Q: The target is the bacterial toxin MazF: MKRGDVVIVSLSGDYGKMRPAVVVQHDQANPTHASIVVCPFSSCLIDAPLFRISVEPTATNGLETTSQIMVDKISAVRRDRLRQVVGRLDDAVMVQINRTLALWLGL

The starting minibinder is: SKEEAALNKVMDFVRKMAAAEYKSPEELIAAFDKLEKLLQKQKNDLSPQGFVAIFAGLNKVVGEKFGDSPEYDKLYAIPEKIVNDTMMEVLKQ

Folding the sequences together gives this model.
């Protein structure tokens, strides 16, 4: 599991609902850490560019419909809440995530 | 300070939202309308950290009151949009 992977997770506050999320945790921590830092996707689309990045489905990213990464919902999840890796985001999307995280986290 | 006063006014309302009971999602949506008007009044005295604190409180209200609802994603998007738009207005000044 690497930074940029799209995974299926259950998040706190979703009460068992599964959704795609992107791994944003450093690769050196991923193999052994008990938790994984992710940003979830939503298919309920809004125009909120301070918090959201729109992503279209591609052959490789595992998304079934236009979705938005909710950077403001970045969270650590227990590894046992991950179902599977379904794809990977391209580098251009990861650059957008990095910029939005930096703005949101005051970096 | 002016920031502390502005943040306290908005956070007092968020705490009232958290304490309330909602018979339907529509009642929470109506409370968000009132929250938005209050936030607009206070926006120029809030720091980015203040906006983050307000949004964290609103997120908690949605999760506690409607976290199991099929409308959760729709309800979560409302404070996300409110905070995004209000912050954008401040940043453009």
């Amino acid at each position: 599991m690497k930074r940029g992977d799209v995974v299926i997770v259950s998040l706190s506050g979703d009460y068992g609902k599964m959704r795609p999320a992107v791994v944003v945790q450093h690769d050196q921590a991923n193999p052994t850490h008990a938790s994984i830092v992710v940003c979830p996707f939503s298919s309920c689309l809004i125009d909120a560019p301070l918090f959201r990045i729109s992503v279209e489905p591609t052959a490789t990213n595992g998304l079934e419909t236009t979705s938005q990464i909710m950077v403001d919902k970045i969270s650590a999840v227990r590894r046992d809440r991950l179902r599977q890796v379904v794809g990977r985001l391209d580098d251009a999307v990861m650059v957008q995530i990095n910029r939005t995280l930096a703005l949101w986290l005051g970096l | 300070s002016k920031e502390e006063a502005a943040l306290n006014k908005v956070m007092d309302f968020v705490r009232k939202m958290a304490a309330a009971e909602y018979k339907s999602p529509e009642e929470l949506i109506a409370a968000f309308d009132k929250l938005e008007k209050l936030l607009q009044k206070q926006k120029n005295d809030l720091s980015p950290q203040g906006f983050v604190a307000i949004f964290a409180g609103l997120n908690k209200v949605v999760g506690e009151k409607f976290g199991d609802s099929p409308e959760y994603d729709k309800l979560y998007a409302i404070p996300e949009k409110i905070v995004n738009d209000t912050m954008m207005e401040v940043l453009k000044q």

A: None of the binders here has been made or tested; the structures and the effects on binding are all predictions.

Q: The first variant is D68N+E80D. The binder's Asp68, in a loop, grazes target Tyr15. Its Glu80, in helix 4, lies against target Ile46, Phe51, Arg52 and the like-charged Asp72, forming a salt bridge with Arg52. Tell me if the pair compromises predicted binding.

A: Yes, predicted binding is compromised, so the starting design remains the baseline. Asn68 only brushes target Ser12 and Gly13. Asp80 forms salt bridges with target Arg52 and Lys73, but loses the packing against Ile46 and Phe51 and stays near Asp72. Giving up nonpolar contact while keeping the repulsion may be the cost, though neither mutation is isolated.

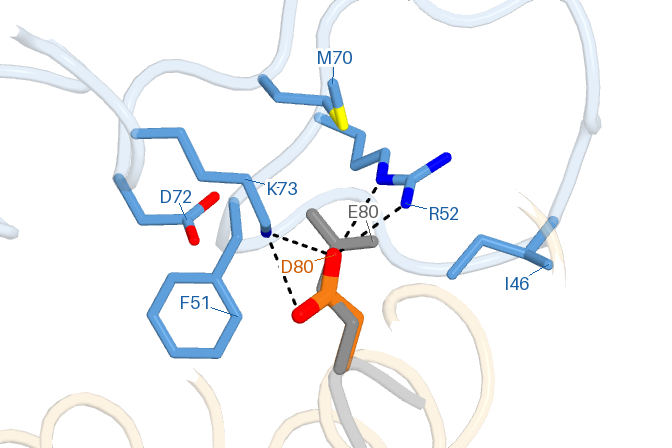
E80D, with the old side chain in gray, the new one in orange, and target Ile46, Phe51, Arg52, Asp72 and Lys73 in blue. The close-ups each come from a single predicted structure, whose polar contacts are dashed; the discussion ignores those that don't recur across predictions.

Q: Gly63, in binder helix 3, makes marginal contact with target Tyr15. Is G63D an upgrade?

A: Yes, a predicted upgrade, and it becomes the baseline. Asp63 only just reaches target Lys73, so the contacts explain little. An acid near that lysine may help, and replacing a flexible glycine may steady the helix.

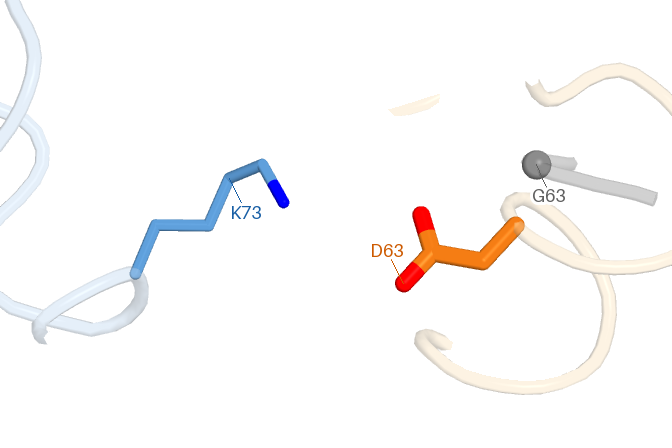
G63D beside target Lys73.

Q: The binder's loop residue Pro70 rests on target Tyr15, and its Lys81, in helix 4, hydrogen-bonds to the backbone of target Asp47. Is P70L+K81N expected to increase affinity?

A: No; a large decrease is expected, and the baseline stays. Leu70 merely skims target Lys17, while Asn81 touches target Ile46 without making the backbone bond. Asparagine may be too short for that bond, and the loop may miss proline's rigidity, but the effects can't be separated.

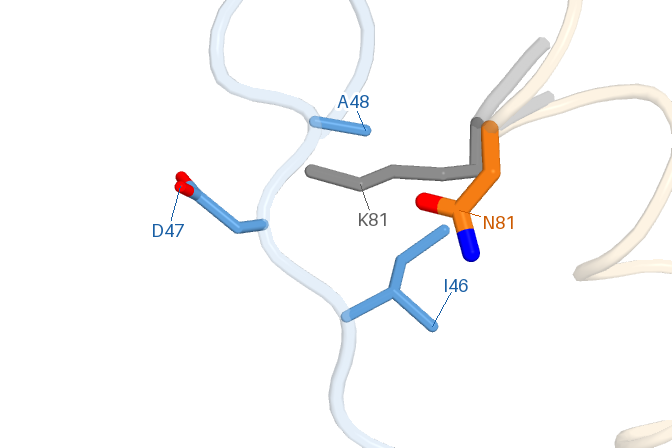
K81N with target Ile46, Asp47 and Ala48.

Q: In the baseline, binder Glu80 contacts target Phe51 and Asp72 and pairs with Arg52. Does E80T leave binding unchanged?

A: No, predicted binding goes up, and E80T joins G63D in the baseline. Thr80 sits against target Ile46 and Phe51. Elsewhere, binder Asn59 gains a hydrogen bond to target Lys73, and binder Asp73 to target Ser42. A small neutral side chain probably suits this partly nonpolar spot, and removing a negative charge beside target Asp72 seems worth more than the lost salt bridge.

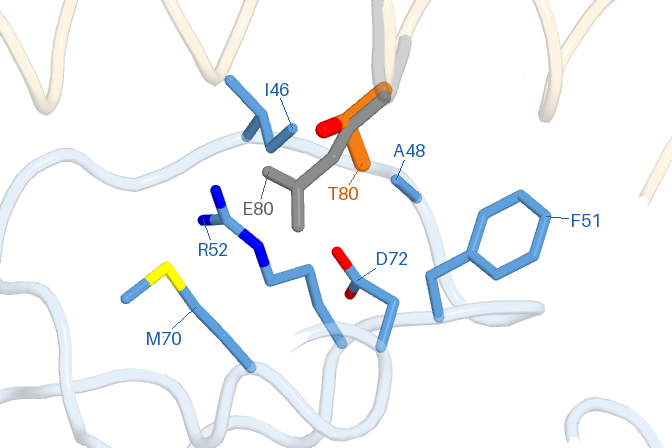
E80T among target Ile46, Phe51, Arg52 and Asp72.

Q: Val83, in binder helix 4, leans on target Phe51. Briefly: V83Y and binding?

A: It greatly impairs predicted binding and is dropped. Tyr83 still meets target Phe51, but binder Phe55 loses that ring, binder Val52 loses target Trp104, and binder Asn59 loses its bond to target Lys73. The much larger side chain probably wedges helix 3 away from the target.

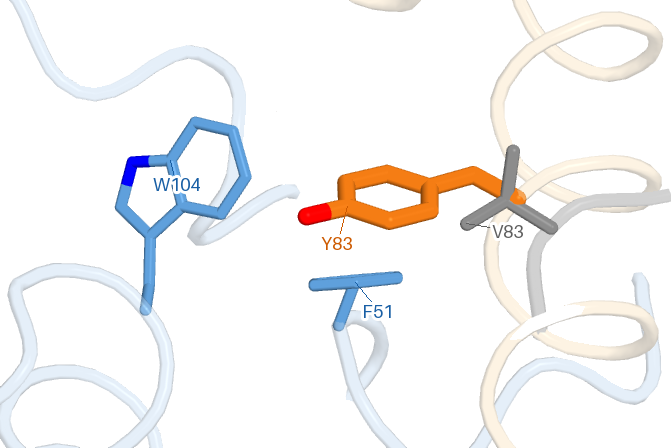
V83Y with target Phe51 and Trp104.

Q: Also in helix 4, Ala77 sits against target Ile46, and Asp85 lightly touches target Asp47. Tell me if A77L+D85Y compromises binding.

A: Yes, predicted binding is severely compromised, and neither mutation is kept. The variant can't be placed on the target reliably, so there are no new contacts to interpret. Crowding at position 77 is one possibility, but D85Y could also contribute.

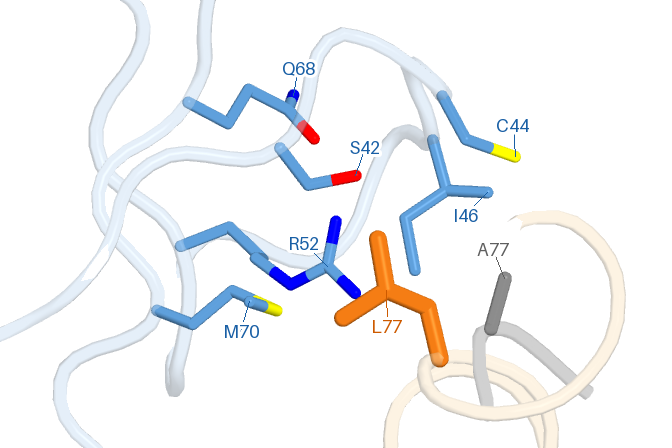
A77L, with the variant laid onto the earlier design's pose, near target Cys44, Ile46, Arg52 and Met70.

Q: Binder Phe55, in helix 3, contacts target Phe51, Asp72 and Trp104. Binder Tyr76, in helix 4, lies along target Met70, Asp72 and Lys73 and hydrogen-bonds to Asp72. Is F55Y+Y76F an upgrade?

A: No, a predicted downgrade, so the baseline holds. Both rings keep their neighbours, but the hydrogen bond to target Asp72 now comes from Tyr55, and binder Asn59 loses its bond to target Lys73. A hydroxyl may be unwelcome at 55, missed at 76, or both.

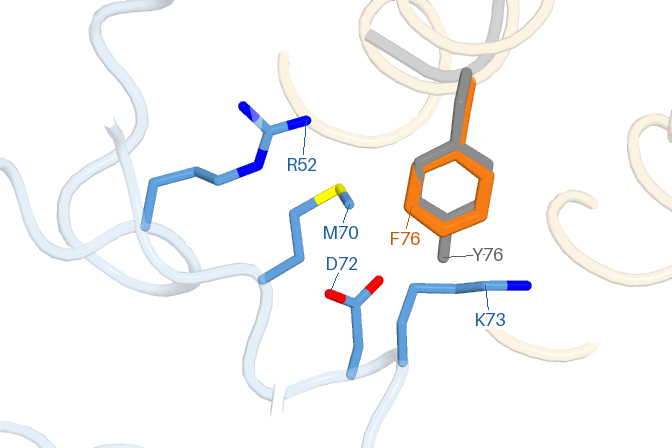
Y76F with target Arg52, Met70, Asp72 and Lys73.

Q: A77E replaces the binder alanine resting on target Ile46. Is it expected to increase affinity?

A: No; a large decrease is expected, and alanine stays. Glu77 reaches target Cys44 as well as Ile46, but binder Tyr76 stops packing against target Asp72, and binder Thr80 against target Phe51. A long, charged side chain in this close space probably keeps helix 4 from seating properly.

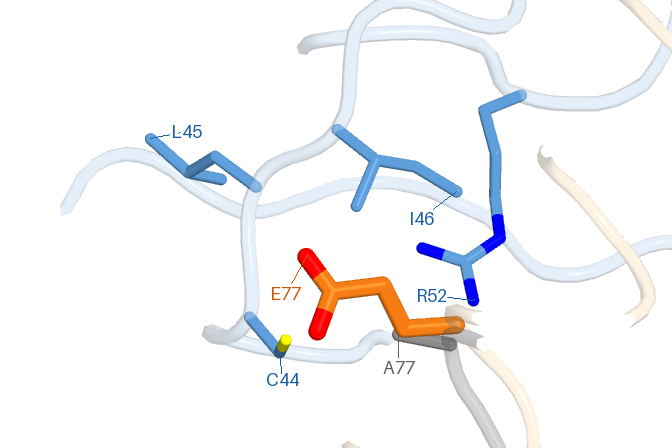
A77E beside target Cys44, Leu45, Ile46 and Arg52.

Q: Binder Leu35, in helix 2, has no consistent contact with the target, while Thr80 touches target Ile46 and Phe51. Does L35F+T80E leave binding unchanged?

A: No, computed binding goes down, and the pair is discarded. Phe35 stays off the interface. Glu80 regains the salt bridge to target Arg52, but is again close to Asp72 and lacks the Phe51 contact. Since E80T alone helps, reversing it plausibly explains the loss, although L35F may play a part.

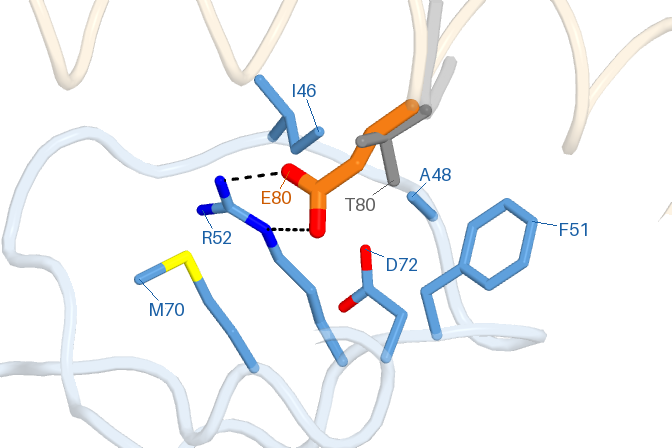
T80E among target Ile46, Phe51, Arg52 and Asp72.

Q: Binder Phe55 lies against target Phe51, Asp72 and Trp104, and Lys74, in helix 4, grazes target Cys44. Briefly: F55L+K74E and binding?

A: The pair improves predicted binding, and both enter the baseline. Leu55 keeps the same partners, and Glu74 still only grazes target Cys44. Binder Ala56 now reaches target Trp104, and binder Asn59 switches from target Lys73 to the side chain and backbone of Asp72, though binder Tyr72 and Tyr76 lose some contact. The smaller leucine may let helix 3 settle closer, but the charge reversal at 74 could matter too.

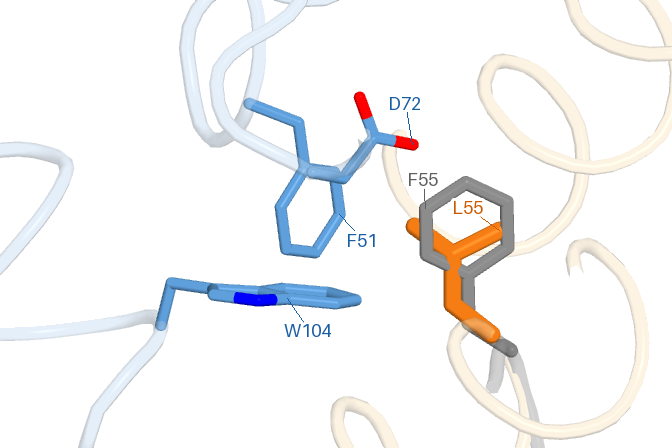
F55L with target Phe51, Asp72 and Trp104.

Q: Now binder Leu55 occupies that site by target Phe51, Asp72 and Trp104. Tell me if L55Y compromises binding.

A: Yes, modelled binding is badly compromised, so leucine stays. Tyr55 keeps those neighbours and adds a hydrogen bond to target Asp72. However, binder Ala56 comes off target Trp104, and binder Asn59 loses its bond to the Asp72 backbone. This suggests that a bulky ring undoes the close fit of helix 3, and that an added hydrogen bond doesn't repay it.

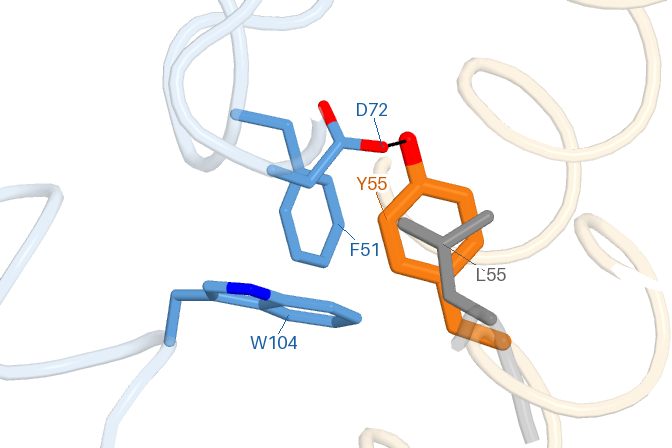
L55Y with target Phe51, Asp72 and Trp104.

Q: In this baseline, the binder's loop residue Pro70 rests on target Leu11 and Arg19. Is P70E an upgrade?

A: No, more of a sidegrade in the predictions, and it isn't carried forward. Glu70 touches target Arg19 without a salt bridge and leaves Leu11, while the backbone of binder Asp68 loses its hydrogen bond to target Arg19. These loop contacts seem to contribute little.

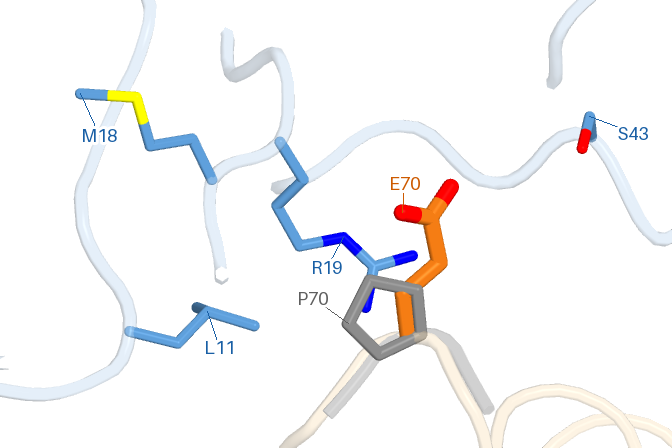
P70E near target Leu11, Met18, Arg19 and Ser43.

Q: Binder Ala77 still sits on target Ile46. Is A77L on its own expected to increase affinity?

A: No; a decrease is expected, so the baseline stands. Leu77 touches target Cys44 and Ile46, but binder Thr80 loses both its contact with target Ile46 and the hydrogen bond it makes to target Asp72 in the baseline. As with glutamate, a larger residue gains contact locally while disturbing its neighbours, which suggests there is room only for something small.

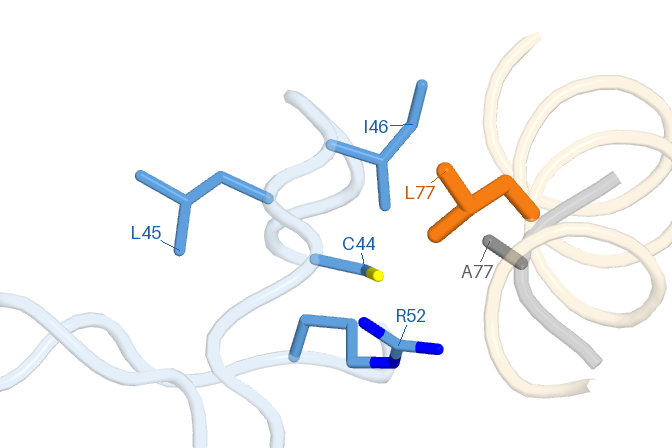
A77L beside target Cys44, Leu45, Ile46 and Arg52.

Q: Back to binder Leu55, against target Phe51, Asp72 and Trp104. Does L55M leave binding unchanged?

A: Yes, predicted binding is essentially unchanged, and leucine is retained. Met55 holds on to target Phe51 and Trp104 but not Asp72, which also loses its hydrogen bond from binder Thr80. A flexible nonpolar side chain of similar size apparently serves those aromatic rings about as well.

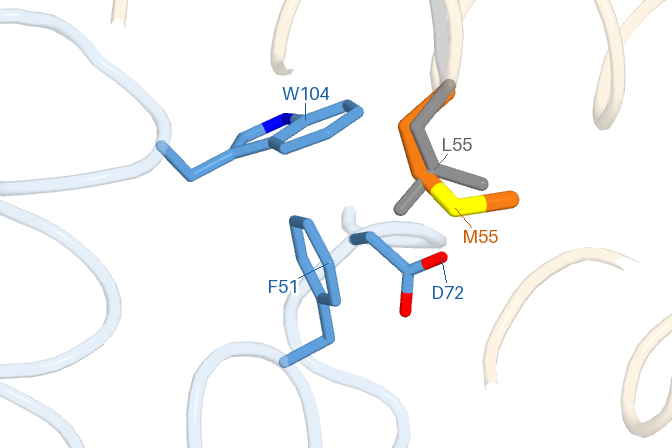
L55M with target Phe51, Asp72 and Trp104.

Q: Neither Phe13, in binder helix 1, nor Leu35, in helix 2, makes lasting contact with the target. Briefly: F13A+L35M and binding?

A: No appreciable effect is predicted, and the baseline stays. Both new residues remain off the interface, which probably explains the tolerance, although binder Pro70 loses contacts and binder Tyr72 and Tyr76 gain some. Removing a large hydrophobic side chain could still affect folding stability, which this outcome doesn't address.

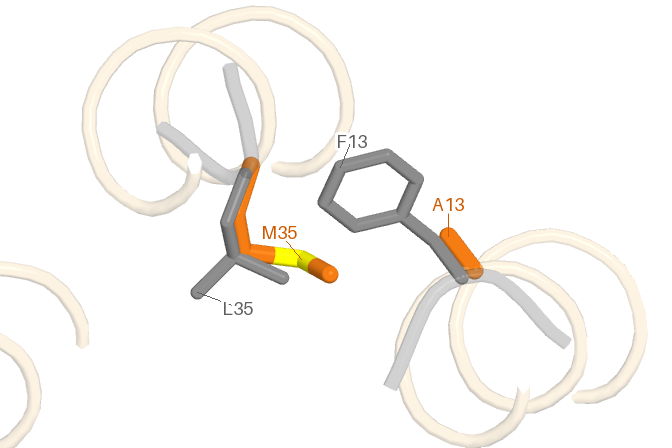
F13A+L35M, with no target residue near enough to be drawn.

Q: Met87, late in binder helix 4, touches target Leu50 and Leu103. Tell me if M87A compromises binding.

A: No, predicted binding is intact, though with no gain the mutation isn't adopted. Ala87 only skims target Leu50 and no longer reaches Leu103. The methionine's contacts appear dispensable, perhaps because they lie toward the edge of the interface.

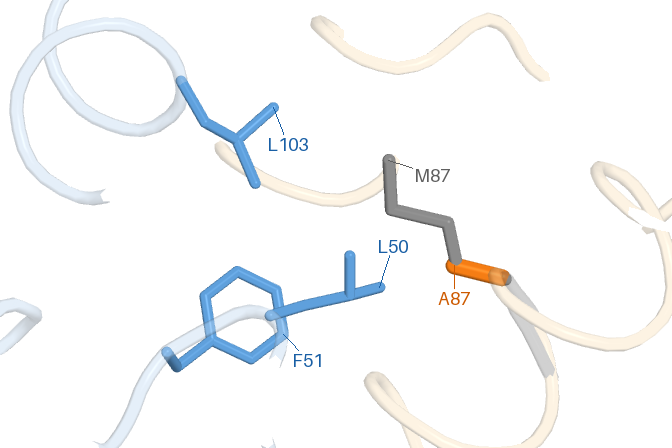
M87A with target Leu50, Phe51 and Leu103.

Q: Binder Glu3, in helix 1, has no regular target partner, and Met88, in helix 4, rests on target Leu50. Is E3Q+M88L an upgrade?

A: No, a predicted sidegrade, leaving the baseline as it is. Gln3 finds no partner either, and Leu88 keeps the contact with target Leu50. One nonpolar side chain seems able to stand in for the other here.

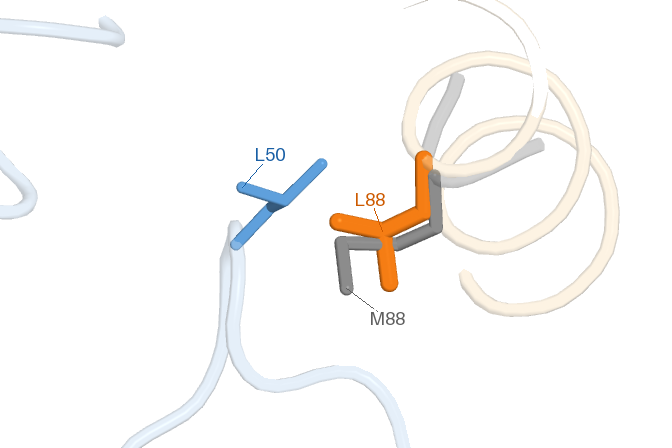
M88L beside target Leu50.

Q: Binder Leu55 contacts target Phe51, Asp72 and Trp104. Binder Asn84, in helix 4, fits against target Ala48, Leu50 and Phe51 and hydrogen-bonds to the Leu50 backbone. Is L55R+N84D expected to increase affinity?

A: No; a large decrease is expected, and both are rejected. Arg55 forms a salt bridge with target Asp72 and touches Trp104, but loses Phe51. Asp84 keeps the old contacts and adds target Pro49 and a bond to the Phe51 backbone. Burying charges among nonpolar groups probably costs more in lost hydration than the new bonds return, though either mutation could dominate.

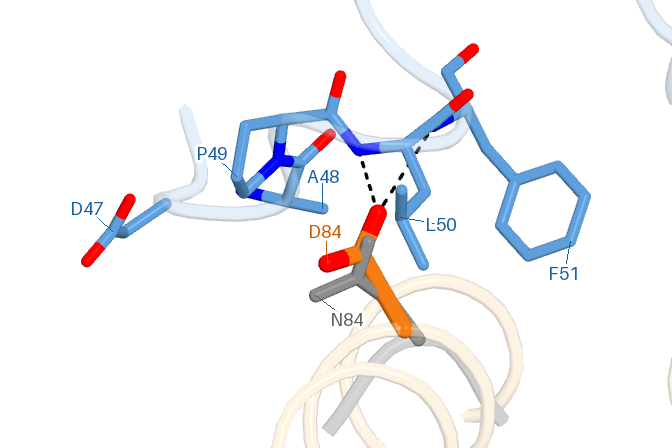
N84D with target Ala48, Pro49, Leu50 and Phe51.

Q: Binder Pro70 lies on target Leu11 and Arg19, and binder Met88 on target Leu50. Does P70E+M88L leave binding unchanged?

A: Yes, computed binding is about the same, and the baseline is kept. Glu70 retains target Arg19 but not Leu11, and Leu88 retains target Leu50. Binder Asp68 trades its backbone bond to target Arg19 for a salt bridge with Lys73. Both positions seem as tolerant of these mutations together as they are apart.

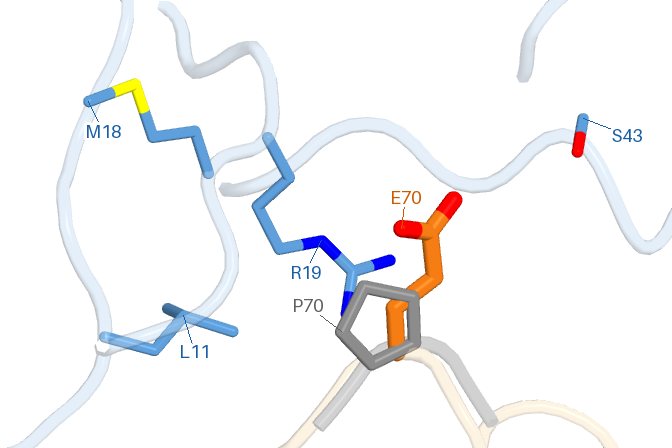
P70E with target Leu11, Met18, Arg19 and Ser43.

Q: Which design comes out best overall?

A: The one carrying F55L+G63D+K74E+E80T, which has a confidently modelled interface and is predicted to bind far better than the start: SKEEAALNKVMDFVRKMAAAEYKSPEELIAAFDKLEKLLQKQKNDLSPQGFVAILAGLNKVVDEKFGDSPEYDELYAIPTKIVNDTMMEVLKQ

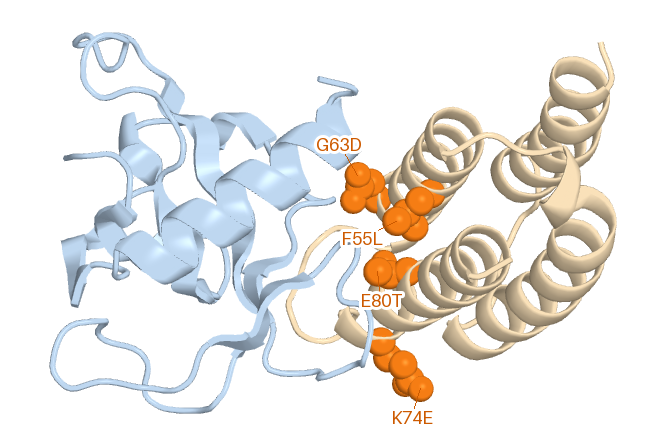
The whole final complex, with the target in pale blue, the binder in pale orange, and the side chains that differ from the start as orange spheres.

Q: What does this target want from a binder?

A: The predictions favor helices 3 and 4 fitting closely over target Ile46, Leu50, Phe51 and Trp104. On the binder, that means a medium nonpolar residue at 55, leucine or methionine, a small alanine at 77, a neutral threonine at 80 and a compact valine at 83.

Polar contacts surround that core. Binder Asn59 bonds to target Asp72, binder Asp63 pairs with target Lys73, and binder Lys81 and Asn84 bond to the target backbone at Asp47 and Leu50. Lys81 and Asn84 look worth keeping, though they change only in double mutants. Binder position 70 tolerates glutamate, 87 alanine and 88 leucine.

The predictions disfavor tyrosine at binder positions 55 and 83, larger residues at 77, an acid at 80, and the charged combination L55R+N84D. An extra salt bridge or hydrogen bond seems a poor trade when it disturbs the close nonpolar fit.